# Swapping nanobody residues against a RES family NAD+ phosphorylase

A phenylalanine in a loop of the target, a RES family NAD+ phosphorylase from Acidobacteriaceae, offered a binder two things: a hydrophobic ring and a backbone open to hydrogen bonding.

Target sequence: MQVWRLCSQKYLSSAFSGIGGMYASRRWNEKGNLIVYTATSRALAAMEYFVNLEPNQAPNDLTMLEAHVPDAEVEQLDLSLLPRNWFEIDNRECQKIGTAWLKSRRSVGLKVPSVPIRGDWNVLLNPSHPDFKQVSITSQEPFFYDERMFRKR

Starting nanobody: QVQLVESGGGLVQPGGSLRLSCAASGIIFYANPMGWYRQAPGKQRELVARSYNVNFTDYADSVKGRFTISRDNDKSTVYLQMNSLKPEDTAVYYCNIENVDREGLKLKDSWGQGTQVTVSS

A model of the two together, with the target as the first chain:
Amino acid sequence: MQVWRLCSQKYLSSAFSGIGGMYASRRWNEKGNLIVYTATSRALAAMEYFVNLEPNQAPNDLTMLEAHVPDAEVEQLDLSLLPRNWFEIDNRECQKIGTAWLKSRRSVGLKVPSVPIRGDWNVLLNPSHPDFKQVSITSQEPFFYDERMFRKR
Amino acid sequence: QVQLVESGGGLVQPGGSLRLSCAASGIIFYANPMGWYRQAPGKQRELVARSYNVNFTDYADSVKGRFTISRDNDKSTVYLQMNSLKPEDTAVYYCNIENVDREGLKLKDSWGQGTQVTVSS
Repeated sequence: MQVWRLCSQKYLSSAFSGIGGMYASRRWNEKGNLIVYTATSRALAAMEYFVNLEPNQAPNDLTMLEAHVPDAEVEQLDLSLLPRNWFEIDNRECQKIGTAWLKSRRSVGLKVPSVPIRGDWNVLLNPSHPDFKQVSITSQEPFFYDERMFRKR
Repeated sequence: QVQLVESGGGLVQPGGSLRLSCAASGIIFYANPMGWYRQAPGKQRELVARSYNVNFTDYADSVKGRFTISRDNDKSTVYLQMNSLKPEDTAVYYCNIENVDREGLKLKDSWGQGTQVTVSS
């Protein structure tokens, strides 16, 4: 399957390192775990990045990365494991689930539901998985948000 | 602290082959980019090849198809197989690890002492 990750050009060489997860918890990981967050489309990758932007002008140094992950290496999260309001509460249950998946090393990728775009999927990647080198970069293209996305009314 | 030790350099005739090795010691995240740079006399140090934790590799245009980078994470070792060597490949070859901060921004890299490769007719 194809996955997408948007990052600043200055982080390009480390974009799939997952190093940020060693120093910060996010929705699907406790601190101290290598993890890469990707999306199932360019549009979702752009939206996931956008919702975490500081209230500044549009970044001008972004690169859209496309990667291939073998389908056999990607599992889908069983949504029955989540509380009904998982997207409205703190991230503790999501972090436990994602961290347990990372430590299990049972798959390279895990499809998880998106919060900014409900109904769409993100794909978590585990750089510590022995088969992680089967992930391949297939495209790198400069990315620019439309300026109207940052226009004050 | 990361320490890098290169080996496998030497004198070779044009068209010959060499295999460079770089053994790393210290705390190493296997996710870090590792690679080879070279510096010829009077020139700037230039990237030769870089290996990532994904199936993606950077090569200088001048070595594409002739050089192959590989890594063995179990041995903490990166290799450079150099085939079809040319006099223009004569340089000191340096092993490199990209250090990154907690946000993934490049810090000052770790470097080996270098190994001399000389290609002479």

That residue, Phe16, faced the nanobody's CDR2 loop, with CDR1 and CDR3 meeting the target nearby. Numbering is sequential along each chain, not by antibody convention. All structures and outcomes were computed, and none was measured at the bench. Each trial was compared with the incumbent, the best design up to then.

## Trial 1: A31I

A31I in CDR1 was predicted to improve binding and became the incumbent. Alanine had only grazed target Ser17, whereas isoleucine rested against Ser17, Ile19 and Leu34. Covering that largely hydrophobic patch probably outweighed the lost contact between binder Val100 and target Ile19.

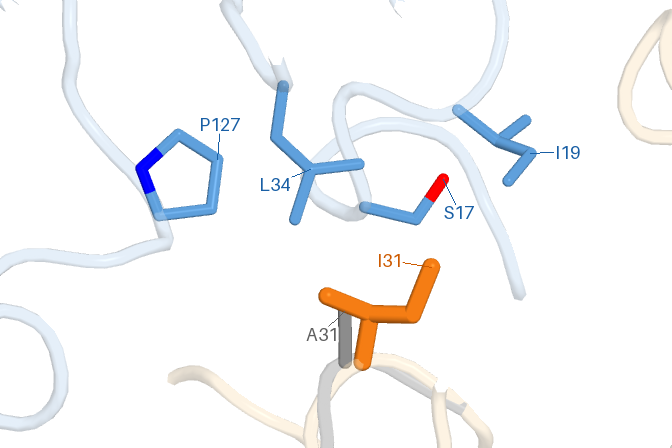
A31I beside target Ser17, Ile19 and Leu34, with the old side chain gray, the new one orange and target residues blue. Only one of the repeated predictions is pictured each time, with dashes for its possible hydrogen bonds; the discussion ignores those that don't recur across predictions.

## Trial 2: N53F

N53F in CDR2 ranked far worse. Asn53 had hydrogen-bonded to the backbone of target Phe16 and leaned on Phe132, but the variant could not be placed reliably. Phenylalanine's bulk and lack of a polar side-chain group could both explain that.

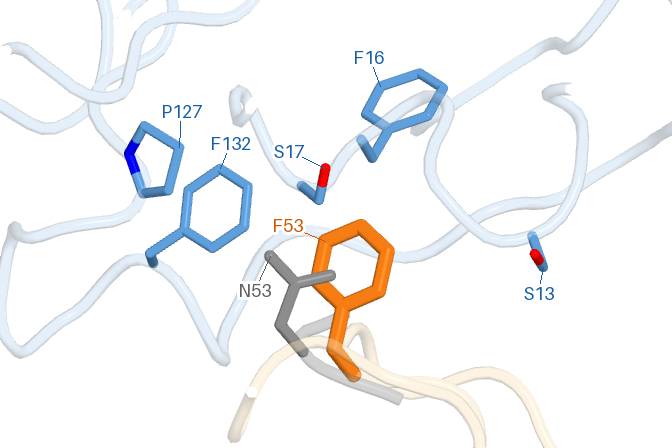
N53F near target Phe16, Ser17 and Phe132.

## Trial 3: V100Q+K108Y

The CDR3 pair V100Q+K108Y was predicted to stabilize the complex, and both swaps were kept. Val100 had merely brushed target Ser14, while Gln100 hydrogen-bonded to target Ser13. Binder Glu103 also gained a hydrogen bond to target Tyr11. An amide plausibly suited this serine-rich loop, and position 108 made no lasting contact either way, but neither swap was tested alone.

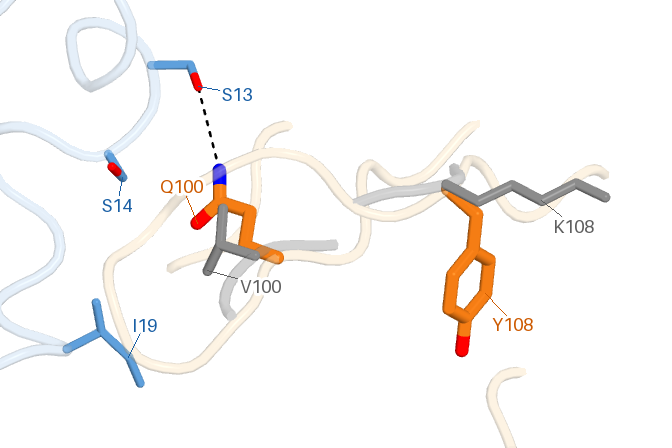
V100Q+K108Y with target Ser13, Ser14 and Ile19.

## Trial 4: Y52I

Y52I in CDR2 was predicted to impair binding severely. Tyr52 had lain against target Ser13, and no trustworthy binding mode emerged without it. A shorter, branched side chain may have been a poor substitute for the flat ring.

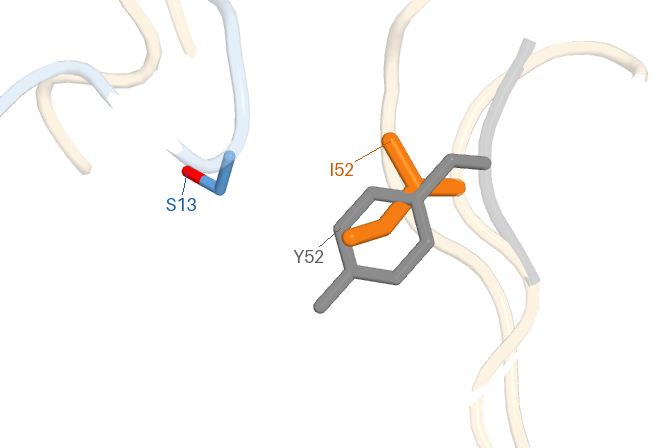
Y52I overlaid on the earlier pose, beside target Ser13.

## Trial 5: Y52I+V54P

Y52I+V54P was far inferior by the score. Besides removing the ring from target Ser13, it replaced binder Val54, which had nestled among target Phe16, Phe132, Val135 and Ile137. The variant's placement was uncertain, as with Y52I alone, so proline's share could not be read.

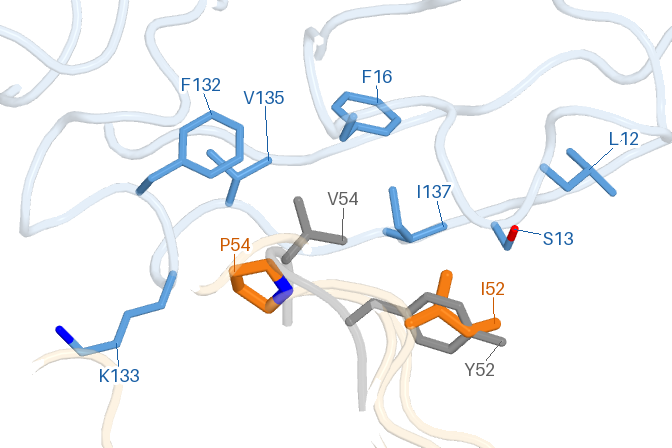
Y52I+V54P overlaid on the earlier pose, with target Ser13, Phe16 and Phe132.

## Trial 6: N53F+F56L

N53F+F56L was predicted to destabilize the complex greatly. In the incumbent, Asn53 had bonded to the target's Phe16 backbone, and Phe56, also in CDR2, had touched target Ile137. The variant found no dependable pose, which N53F alone could account for.

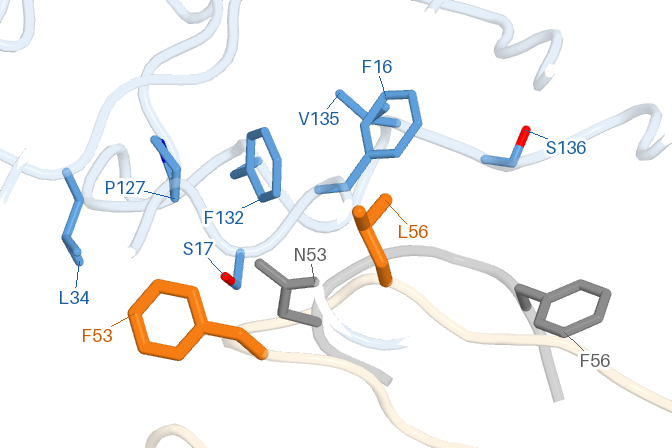
N53F+F56L near target Phe16, Phe132 and Val135.

## Trial 7: G104R+L105I

G104R+L105I in CDR3 ranked far worse. Arg104 lost glycine's backbone hydrogen bond to target Ser14. Leu105 had rested on target Lys10 and Tyr11, whereas isoleucine only skimmed Tyr11, Ile19, Gly20 and Tyr23. Binder Gln100 switched from target Ser13 to Ser14, and binder Glu103 lost its bond to target Tyr11. The loop may have needed glycine's backbone freedom, though the swaps were not separated.

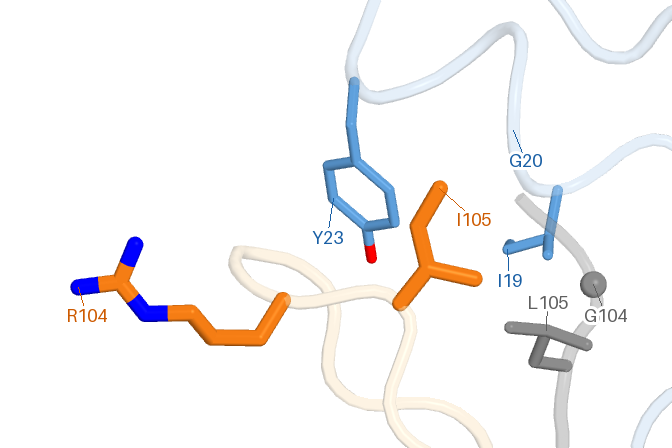
G104R+L105I near target Ile19, Gly20 and Tyr23, with the old binder overlaid on the new pose.

## Trial 8: N55L+F56L

Binding was predicted to be badly impaired by N55L+F56L in CDR2. Asn55 had paired backbone to backbone with target Val135 and hydrogen-bonded to Ser136, while binder Phe56 met target Ile137. No reliable complex was modelled. Losing a polar side chain beside that strand may have contributed.

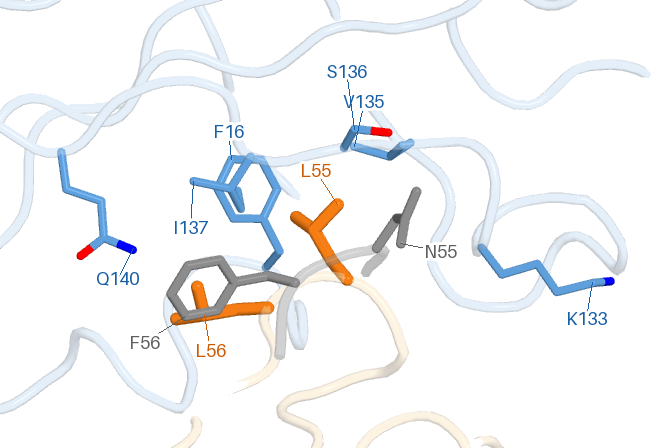
N55L+F56L overlaid on the earlier pose, along target Val135, Ser136 and Ile137.

## Trial 9: F56W+L105G

F56W+L105G was superior by the score and became the incumbent. Trp56 kept the contact with target Ile137 and also reached Leu12, while binder Asn55 gained a backbone pairing with target Ile137. Gly105 largely let go of target Lys10 and Tyr11, and binder Gln100 lost its bond to target Ser13. The broader ring plausibly bridged the hydrophobic side chains, but glycine may have helped too.

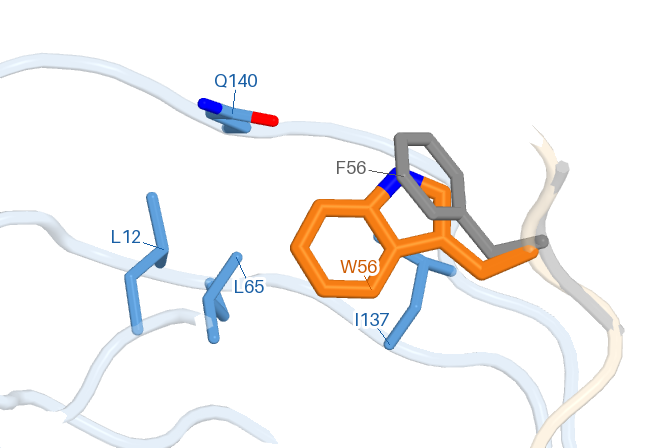
F56W among target Leu12, Leu65, Ile137 and Gln140.

## Trial 10: Y30H+V54P

Y30H+V54P was predicted to destabilize the complex sharply. In CDR1, Tyr30 had contacted target Leu34 and hydrogen-bonded to Ser128. Histidine held neither, and binder Pro54 left valine's hydrophobic niche. The nanobody shifted, losing contacts through its Ile31, Pro33 and Asn53. Target Lys10 gained a salt bridge with binder Asp101 and a backbone bond with binder Lys106, apparently too little compensation.

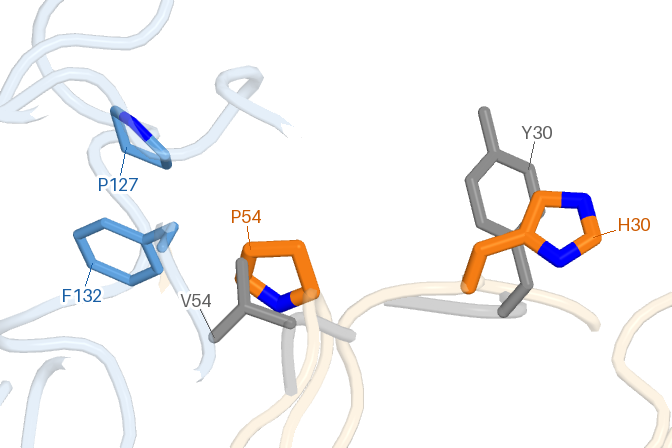
Y30H+V54P near target Pro127 and Phe132, with the old binder overlaid on the new pose.

## Trial 11: W56L

W56L ranked worse. Leucine still touched target Ile137 but no longer reached Leu12, and binder Asn55 lost its backbone pairing with target Ile137. This single swap suggested that the large ring both covered more surface and steadied the neighboring backbone.

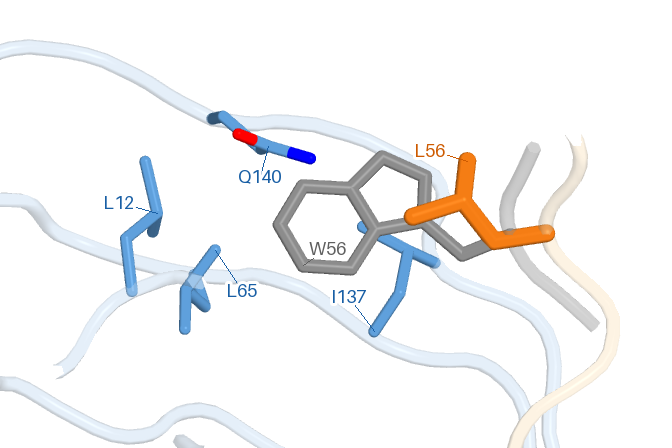
W56L beside target Leu12 and Ile137.

## Trial 12: Y52A+R102E

Y52A+R102E was far inferior by the score. The incumbent's Tyr52 had touched target Ser13 and bonded through its backbone to target Lys133, while Arg102 in CDR3 lay against target Tyr23. With no credible pose for the variant, ring removal and charge reversal could not be disentangled.

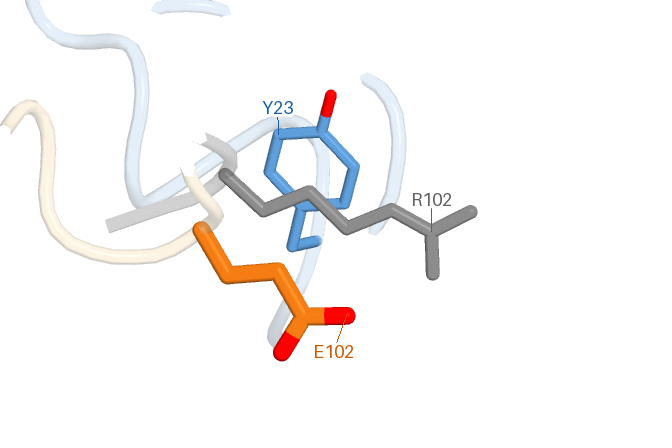
R102E beside target Tyr23.

## Trial 13: W56L+N99G

W56L+N99G was predicted to impair binding heavily. Leu56 again missed target Leu12. Binder Asn55 lost its hydrogen bonds to target Ser136 and Ile137, and binder Glu98 its bond to target Ser13, although binder Gln100 gained one to target Ser17. Position 99 in CDR3 had no consistent contact before or after, yet the drop exceeded that of W56L alone, so Asn99 may have supported the loop's shape.

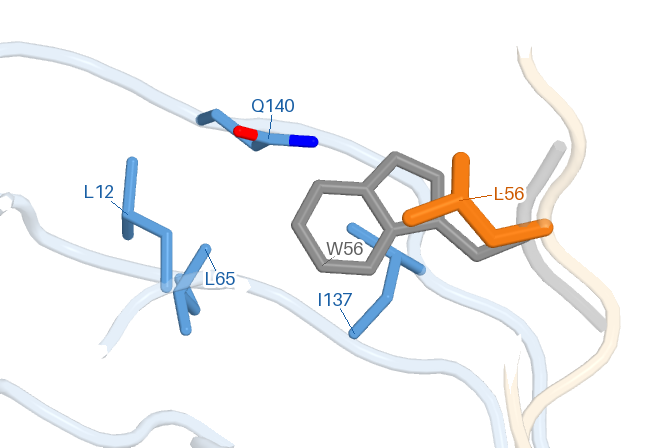
W56L with target Leu12, Leu65 and Ile137.

## Trial 14: N53F+V54P

N53F+V54P ranked worse than the incumbent. Phe53 traded the hydrogen bond to target Phe16 for contact with Ser17 and Leu34, and binder Pro54 retained only target Phe132. Binder Trp56 reached target Phe16 and CDR3 engaged target Lys10, but this seemingly did not offset those losses and others in CDR1.

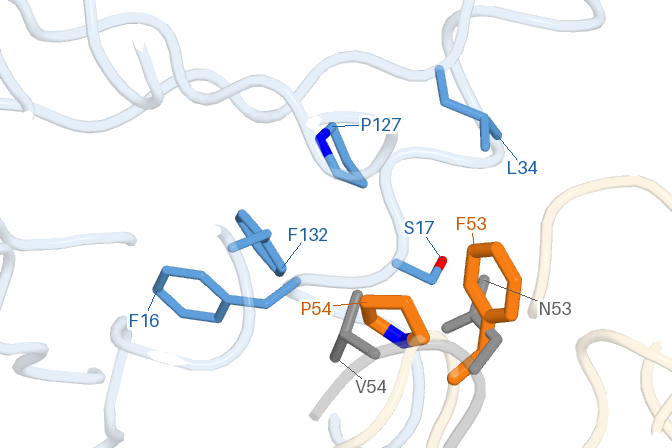
N53F+V54P near target Ser17, Leu34 and Phe132, with the old binder overlaid on the new pose.

## Trial 15: N99G+G104I

N99G+G104I was predicted to destabilize the complex substantially. Position 99 stayed off the target, and Ile104 lost the backbone bond to target Ser14. Binder Arg102 and Glu103 released target Tyr23 and Tyr11, respectively. This again hinted that position 104 needed glycine, although N99G was also suspect.

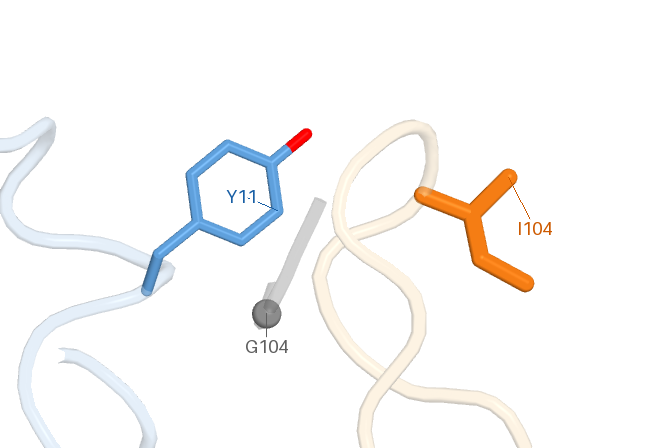
G104I near target Tyr11, with the old binder overlaid on the new pose.

## Trial 16: N53F

N53F, tried on the updated incumbent, ranked far worse. The ring met target Ser17, but the bond to Phe16 vanished, as did contacts from binder Tyr30, Ile31 and Pro33. New CDR3 bonds to target Lys10 and Ser13 did not rescue it, suggesting that the small amide had helped seat CDR1 as well.

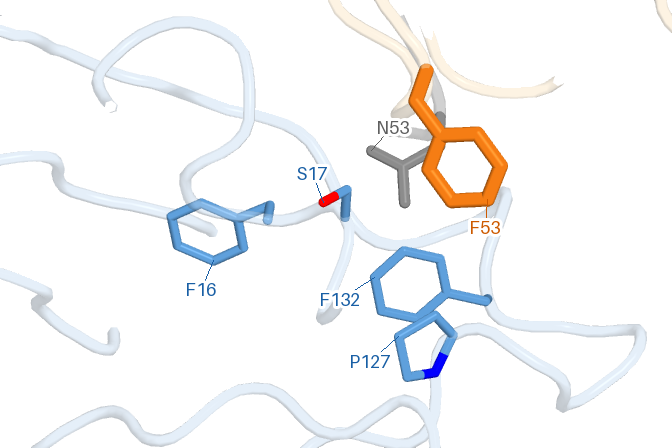
N53F among target Phe16, Ser17, Pro127 and Phe132.

## Trial 17: V54P

V54P alone was predicted to impair binding greatly. Proline kept none of valine's hydrophobic contacts, and CDR1 loosened while CDR3 engaged target Lys10. Its constrained backbone probably distorted CDR2. The contacts did not clearly explain why N53F+V54P had cost less than either swap alone.

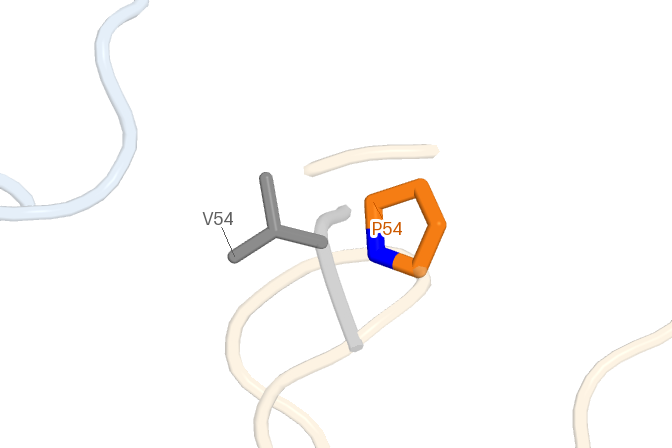
V54P, with the old binder overlaid on the new pose.

## The resulting design

The best design was the incumbent from trial 9, carrying A31I+F56W+V100Q+L105G+K108Y. It ranked far better than the start, and its interface was predicted with moderate confidence.

Final sequence: QVQLVESGGGLVQPGGSLRLSCAASGIIFYINPMGWYRQAPGKQRELVARSYNVNWTDYADSVKGRFTISRDNDKSTVYLQMNSLKPEDTAVYYCNIENQDREGGKLYDSWGQGTQVTVSS

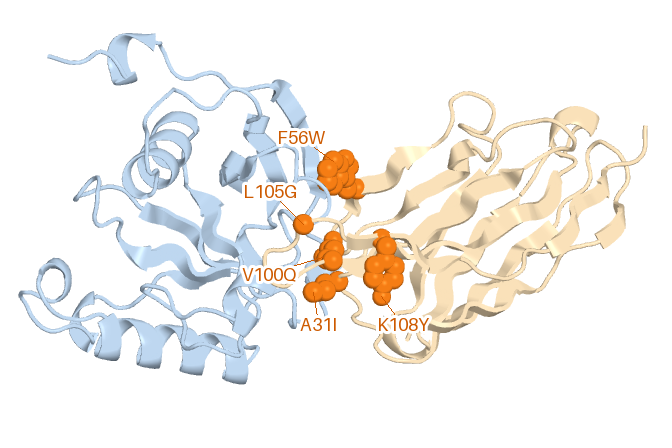
The final complex, with the target pale blue, the binder pale orange and side chains changed from the start as orange spheres.

## What this target wants from a binder

The predictions favored an interface built around the binder's CDR2. That meant an aromatic residue at 52 against target Ser13, a small amide at 53 for the target's Phe16 backbone, and a compact hydrophobe at 54 among target Phe16, Phe132, Val135 and Ile137. Binder Asn55 paired with the target strand, and tryptophan at 56 spanned target Leu12 and Ile137.

In CDR1, they favored isoleucine over alanine at 31 for target Ile19 and Leu34, with binder Tyr30 retained for target Ser128. CDR3 supplied hydrogen bonds from Glu98, Glu103 and the Gly104 backbone, and laid Arg102 against target Tyr23. Binder Gln100, Gly105 and Tyr108 arrived in paired swaps and ended without firm contacts, so their individual value remained unknown.

The clearest binder changes to avoid were isoleucine at 52, phenylalanine at 53, proline at 54 and leucine at 56. Glycine at 99 and bulk at 104 were also disfavored in the predictions, though only tested alongside other swaps.